The target is methylated-DNA--protein-cysteine methyltransferase from Pseudomonadota, a protein that repairs alkylated DNA. The site is a patch of helices and neighboring loops, and the binder is a 71-residue minibinder with four helices.

Target sequence: MRAMTPLLRESLATPLGKLLVFSTADGRLAVVDWLDTLDRLPEARRAALAAAPPAAVASAAVAALRRYFDGDLQALDALDVDPQGSPLQQQVWTALRTIPPGRTCSYAELAERIGRAGSARAIGAAVGANPLLLVLPCHRVVGANGALTGYAAGLERKRWLLEHEGLLPRLAHGASGRATRLPR

Starting binder: MTDDEKLEKKLLKGLEDNKDKLSDSDYKYLKSKIEEFFASDDPNVEDEFYRLLDNMGKYGDILSFLINYKR

A model of the two together, with the target as the first chain:
């Protein structure tokens, strides 16, 4: 039986709501998720997170997240991450970090980048299982024709993040009442 | 086996192994959605599955469990 690495809990108020941050004692990120969507994680994972004690000292991760929301779009690039997952999940999550702010990638393109062309569905499931929102930028993965499909924290948050990163124009009202499509 | 074939097999096995924890209608619904996701060329079917996975509801919980199912 492998020894479990204990996690420390922090939180951060953001324009998109309260963000929860869980790290190992040596500062490697394990979970970043919105308070109101944390239940998307597996039940055993949620139970382990509920047991995590608060961090005594604010982490470099929380400081970097503040800078990201303040407009330093590259603030998250150097954070050490320790997400738990299958080898395929780990490969997909590593590839997410290659998508810079202001850019997007389709599920099929991501599959191709990691040498798994023809497995876009498995890649999409791995993207959806991402435990480190923002830091592993799954919000930059979009559907065919640029459709804003699927985001663990909701499409409103996905749209906000893409606007924050300079990709989407600001819309006063929904033009059609449907999800927007990104320009090609 | 492709990664898609491996994932489909894993999801269906996990669903079957845990069907006694589900109502019959929930089991049949999820089985149908998993099979459609892997069989269909229709982008609307794929989008529906991703929305199901992202939902904060019982189906999102179950699908997230199945994606990480070990056996």
């Amino acid at each position: 039986m492998r020894a479990m690495t204990p996690l420390l809990r922090e939180s951060l108020a953001t324009p998109l709501g309260k963000l929860l941050v869980f790290s190992t004692a040596d500062g490697r990120l394990a979970v970043v998720d919105w308070l109101d969507t944390l239940d998307r994680l597996p039940e055993a994972r949620r139970a382990a997170l509920a047991a995590a004690p608060p961090a005594a000292v604010a982490s470099a991760a929380v400081a970097a997240l503040r800078r990201y929301f303040d407009g330093d779009l590259q603030a998250l690039d150097a954070l050490d991450v320790d997400p738990q997952g299958s080898p395929l999940q780990q490969q997909v999550w590593t590839a997410l970090r290659t998508i810079p702010p202001g850019r997007t990638c389709s599920y099929a393109e991501l599959a191709e980048r990691i040498g798994r062309a023809g497995s876009a569905r498995a890649i999409g499931a791995a993207v959806g299982a991402n435990p480190l929102l923002l830091v592993l930028p799954c919000h930059r993965v979009v559907g065919a024709n640029g459709a804003l499909t699927g985001y663990a924290a909701g499409l409103e948050r996905k749209r906000w993040l893409l606007e924050h990163e300079g990709l989407l124009p600001r819309l006063a009202h929904g033009a059609s009442g449907r999800a927007t499509r990104l320009p090609r | 086996m492709t990664d898609d074939e491996k994932l489909e097999k894993k999801l269906l096995k996990g669903l079957e192994d845990n069907k006694d924890k589900l109502s019959d209608s929930d089991y049949k619904y999820l089985k149908s959605k998993i099979e459609e996701f892997f069989a269909s060329d229709d982008p609307n079917v794929e989008d529906e599955f991703y929305r199901l996975l992202d939902n904060m509801g019982k189906y999102g919980d179950i699908l997230s469990f199945l994606i990480n199912y070990k056996r």

All structures and outcomes here are computed rather than measured, reflecting how a structure prediction model rates each variant's interface. Each variant is built on the reference, the best design so far, and compared with it.

Problem: What do E46K and N68H do to the starting binder?

Solution: The variant ranks worse. In the reference, binder Glu46 has no steady partner and Asn68 only grazes target Gln89. The variant cannot be placed reliably, so contacts do not explain the result.

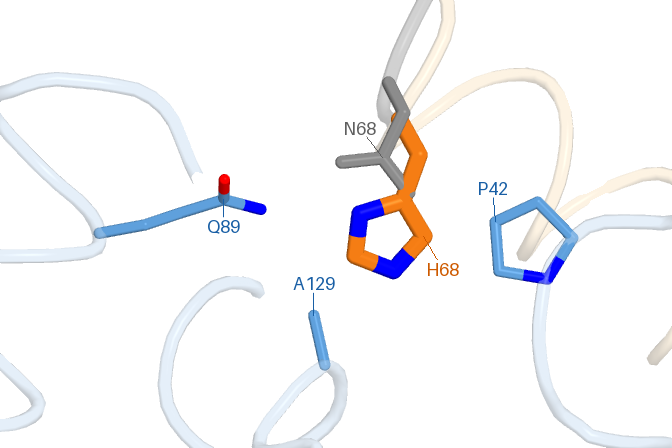
N68H laid onto the reference pose near target Pro42, Gln89 and Ala129, with the old side chain gray, the new one orange and target residues blue. Each close-up shows one of several predicted models, with close polar atoms joined by dashes; the text goes by what most predictions agree on, which may be fewer bonds.

Problem: How does the binder fare with F38S and S64D?

Solution: Predicted affinity is about the same. Serine gives up most of binder Phe38's packing on target Arg121, while the new Asp64 rests against target Pro42. These shifts may cancel, or both may matter little.

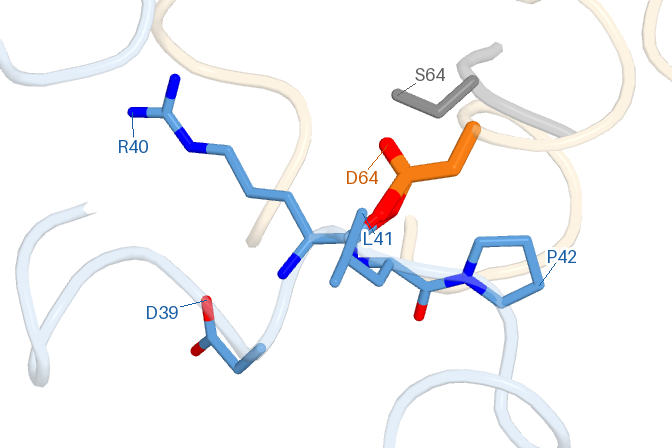
S64D beside target Asp39, Arg40, Leu41 and Pro42.

Problem: What about M56R with N68M?

Solution: The ranking is essentially unchanged. Binder Arg56 keeps methionine's contact with target Thr37, adding a salt bridge to Asp39 and a hydrogen bond to the Asp36 backbone. Binder Met68 reaches target Pro42 and Ala129. Extra contacts do not automatically improve a design.

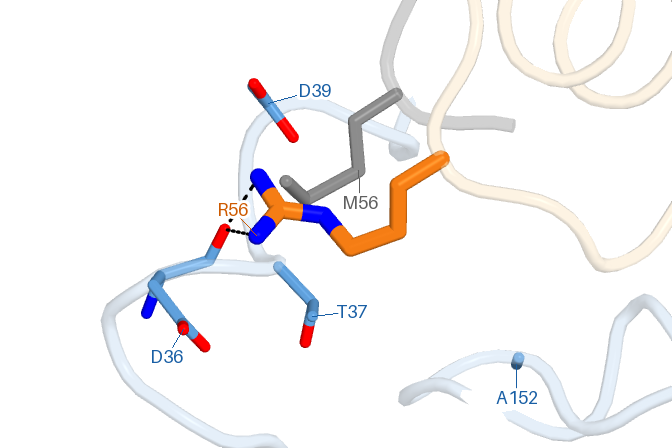
M56R with target Asp36, Thr37 and Asp39.

Problem: What follows from D3M and M56H?

Solution: The pair is predicted to weaken binding. Binder Asp3 forms a salt bridge with target Arg116 and a hydrogen bond with Ser119, and binder Met56 touches target Thr37. No dependable pose emerges for the variant. Losing the salt bridge is a plausible cause, though His56 may contribute.

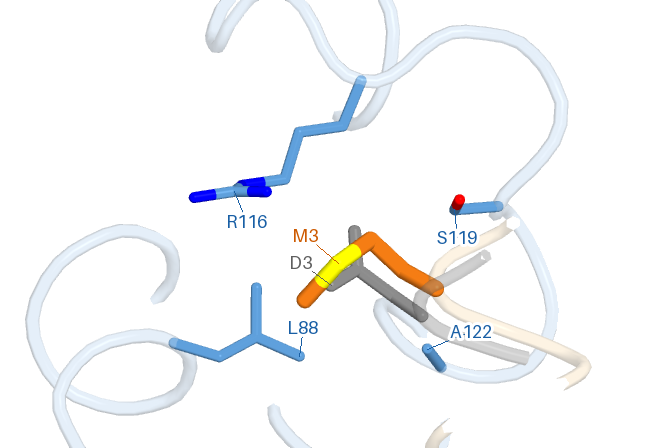
D3M among target Leu88, Arg116 and Ser119.

Problem: How do D4R and Y50F compare with the reference?

Solution: They rank worse. In the reference, binder Asp4 pairs with target Arg121, and binder Tyr50 lies against target Tyr107 and Gly124. The variant's pose is uncertain, but Arg4 would replace charge attraction with repulsion, and Phe50 lacks tyrosine's hydroxyl. Either could matter.

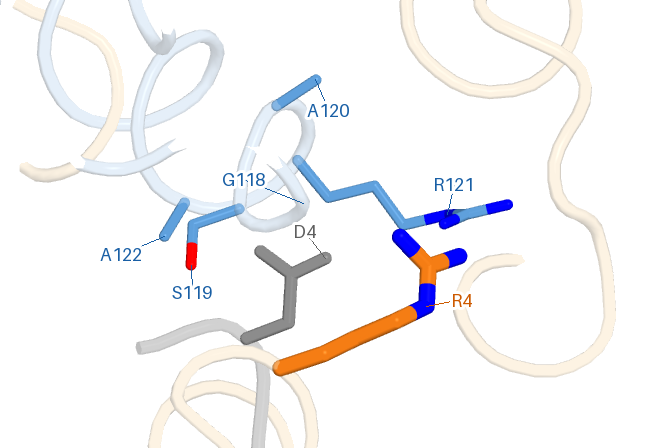
D4R laid onto the reference pose near target Ser119, Arg121 and Ala122.

Problem: What happens with F37W and S64F?

Solution: The variant ranks far better and becomes the reference. Binder Trp37 keeps the backbone hydrogen bond to target Arg121 but not the old ring's packing, and Phe64, like serine, only brushes target Arg40. Elsewhere, binder Glu46 and Phe49 now press against that same Arg121. The larger ring may help reorganize the binder around this arginine, although neither change is tested alone.

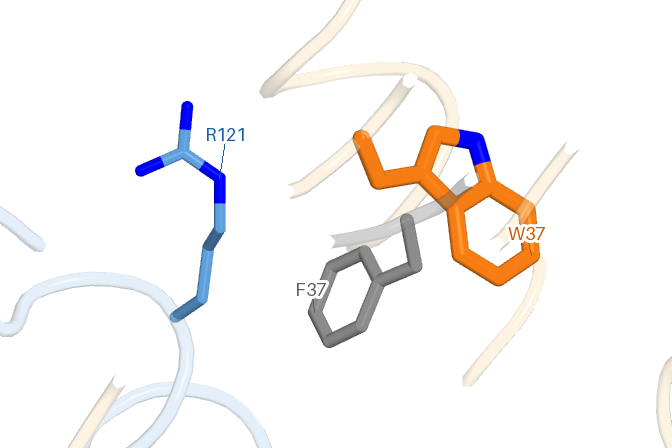
F37W next to target Arg121.

Problem: What does L53M do by itself?

Solution: The predicted effect is neutral, so Leu53 stays. Both hydrophobic side chains cover target Gly124 and Ala125, which suggests that either fits this surface. Binder Tyr50 and Asp54 lose hydrogen bonds to the target backbone at no evident cost.

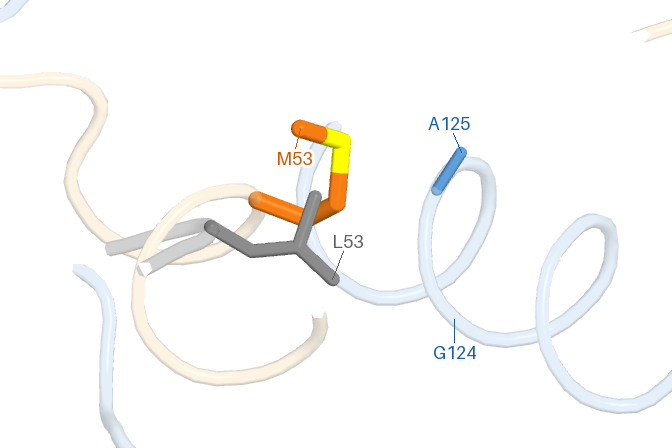
L53M facing target Gly124 and Ala125.

Problem: Where do D47E and Y50L leave the design?

Solution: Predicted affinity is lower. Binder Asp47 contacts target Gly143 and Thr149 and hydrogen-bonds to the Ala144 backbone, while the longer glutamate hardly engages. Binder Tyr50 spans target Tyr107, Gly124 and Thr149 and bonds to the Ala120 backbone, but leucine keeps only Tyr107. Both changes appear to loosen the fit of the binder's third helix.

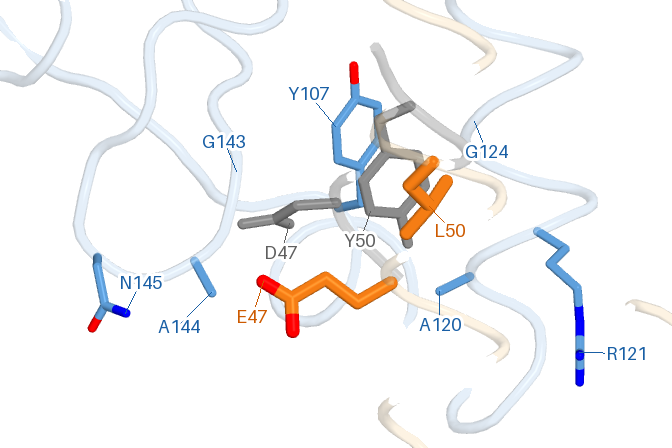
Y50L and D47E with target Tyr107, Ala120, Gly124, Gly143 and Ala144.

Problem: What is the effect of M56G with D61K?

Solution: The pair is predicted to strengthen binding, and both changes carry forward. Glycine removes binder Met56's packing on target Arg40, and binder position 61 trades a glancing contact with Arg40 for one with target Asp39. A more flexible loop or a lysine near that acid might help, but the contacts offer no clear explanation.

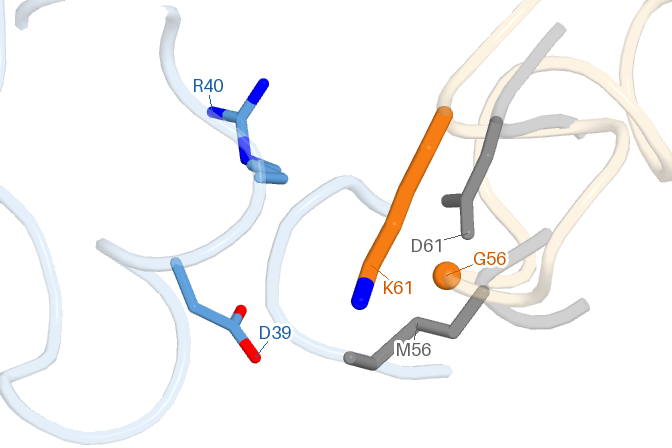
D61K and M56G near target Asp39 and Arg40.

Problem: How does F64R alone perform?

Solution: It ranks better and is the new reference. Binder Phe64 leans on target Leu41, whereas arginine has no lasting target contact. Binder Leu53 gains packing on target Gly124, and binder Asp54 recovers a hydrogen bond to the backbone of target Tyr151. The benefit may be indirect, with a water-friendly side chain letting the third helix settle differently.

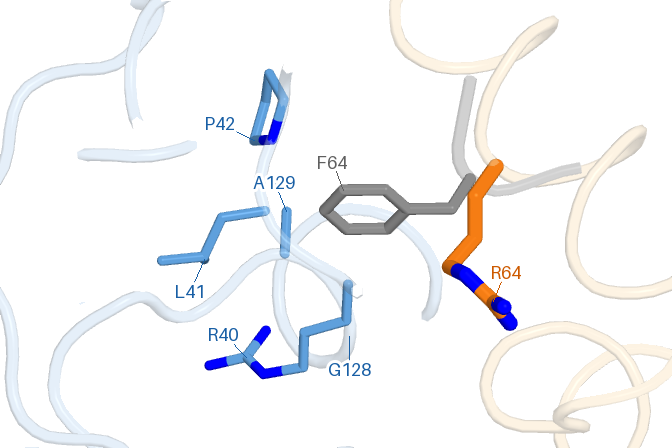
F64R with target Arg40, Leu41 and Pro42.

Problem: What comes of D47K and D54E?

Solution: Predicted affinity is far lower. Binder Lys47 loses most of aspartate's contact with target Thr149. Binder Glu54 still bonds to target Tyr151 but leaves Ala152, and binder Glu46 loses its salt bridge to target Arg121. The charge reversal, the longer acid or both may unsettle the third helix.

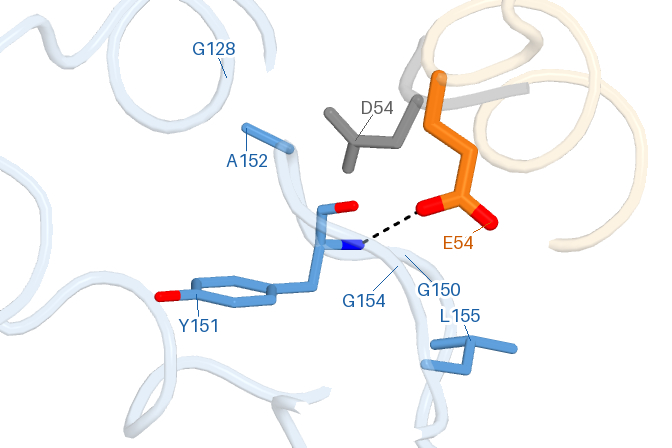
D54E beside target Gly150, Tyr151 and Ala152.

Problem: How does the design respond to Y50D and N68W?

Solution: It ranks far worse. Binder Tyr50 touches target Tyr107, Arg121, Gly124 and Thr149, while the short, charged aspartate scarcely reaches Thr149. Binder Trp68 gains packing on target Arg40, Leu41, Pro42 and Ala129, which apparently cannot make up for the missing tyrosine.

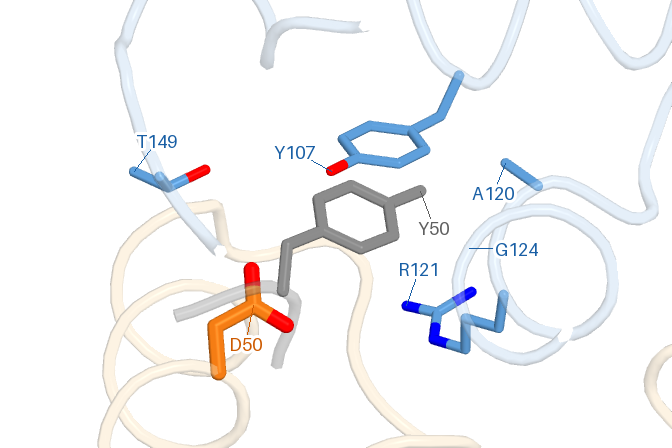
Y50D among target Tyr107, Ala120, Arg121, Gly124 and Thr149.

Problem: What if E46R is combined with L53F?

Solution: The predicted effect is negative. Binder Glu46 forms a salt bridge with target Arg121, and its replacement puts two positive charges close together. Binder Phe53 keeps target Ala125 but loses leucine's contact with Gly124. Repulsion is a likely factor, and the rigid ring may also fit less well.

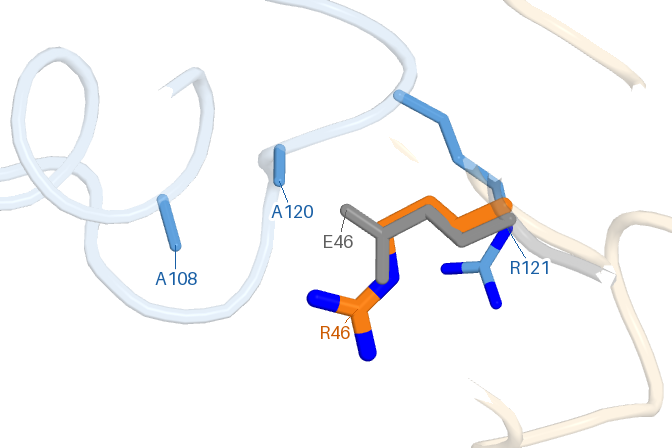
E46R near target Ala108, Ala120 and Arg121.

Problem: How does Y50L fare alongside R51D?

Solution: This pair is predicted to weaken binding greatly. Binder Leu50 retains target Tyr107 and Gly124 but loses Arg121, Thr149 and the hydrogen bond to Ala120. Binder Asp51 only skims target Thr149, where Arg51 packs. With both side chains shortened, the binder probably holds this target loop poorly.

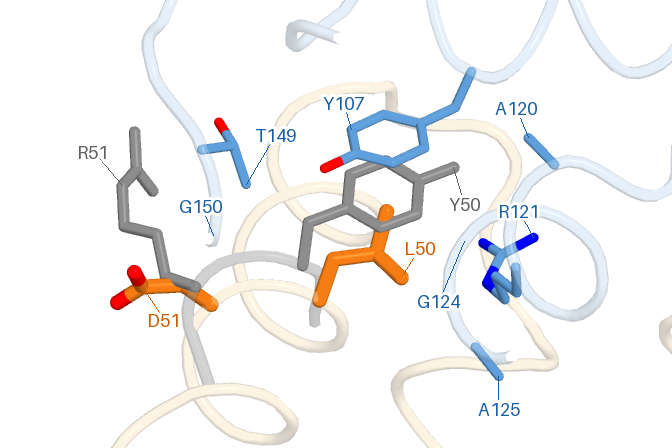
Y50L and R51D with target Tyr107, Arg121, Gly124 and Thr149.

Problem: What do D4Q and D54L bring?

Solution: The variant ranks worse. The binder's neutral Gln4 loses aspartate's salt bridge to target Arg121 and its hydrogen bond to the Ala122 backbone. Binder Leu54 touches target Tyr107 and Gly150, but its side chain cannot bond to the Tyr151 backbone. Aspartate plausibly suits these exposed backbone groups better, though the two effects cannot be separated.

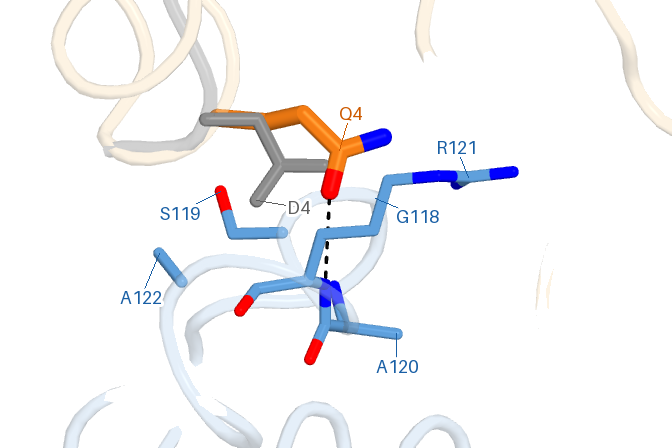
D4Q beside target Ser119, Arg121 and Ala122.

Problem: What does L7V do on its own?

Solution: The predicted effect is strongly negative. Both side chains touch target Ala122, and the only contact lost is between binder Leu53 and target Gly124, which hardly accounts for so large a drop. Valine is shorter and less suited to helices, so it may disturb the binder's own packing.

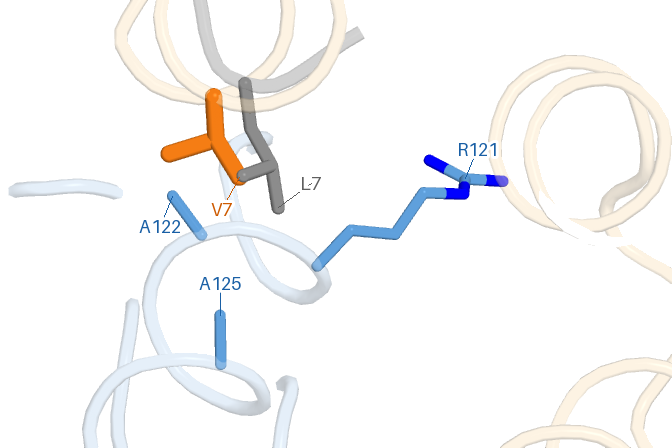
L7V with target Arg121, Ala122 and Ala125.

The best design overall is the F64R variant, which ranks far better than the start and has a confidently predicted interface. Relative to the start, it carries F37W, M56G, D61K and S64R.

Final binder: MTDDEKLEKKLLKGLEDNKDKLSDSDYKYLKSKIEEWFASDDPNVEDEFYRLLDNGGKYGKILRFLINYKR

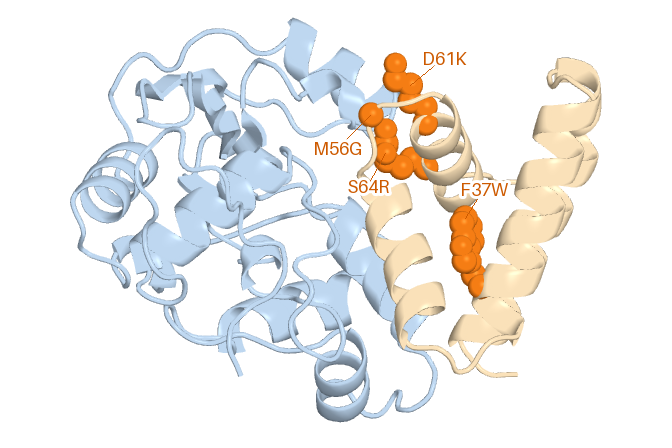
The final complex, with the target pale blue, the binder pale orange and side chains that differ from the start as orange spheres.

The predictions favor a binder that surrounds target Arg121. The binder supplies acids at Asp4 and Glu46, aromatic packing from Phe38, Phe49 and Tyr50, and backbone hydrogen bonds from Trp37 and Ser40, though Phe38 appears replaceable. Binder Asp3 adds an acid for target Arg116.

The small target residues Ala122, Gly124 and Ala125 appear to want hydrophobic cover, with leucine rather than valine at binder position 7 and leucine or methionine at 53. Along the target loop from Thr149 to Ala152, the favored binder residues are Asp47, Tyr50, Arg51 and Asp54. At the binder's edge, the predictions prefer Gly56 with Lys61, plus Arg64, although these make little direct contact.

The changes to avoid, mostly inferred from pairs, are positive charges at binder positions 4, 46 or 47, smaller side chains at 7 or 50, and any trade of central contacts for extra packing at the rim.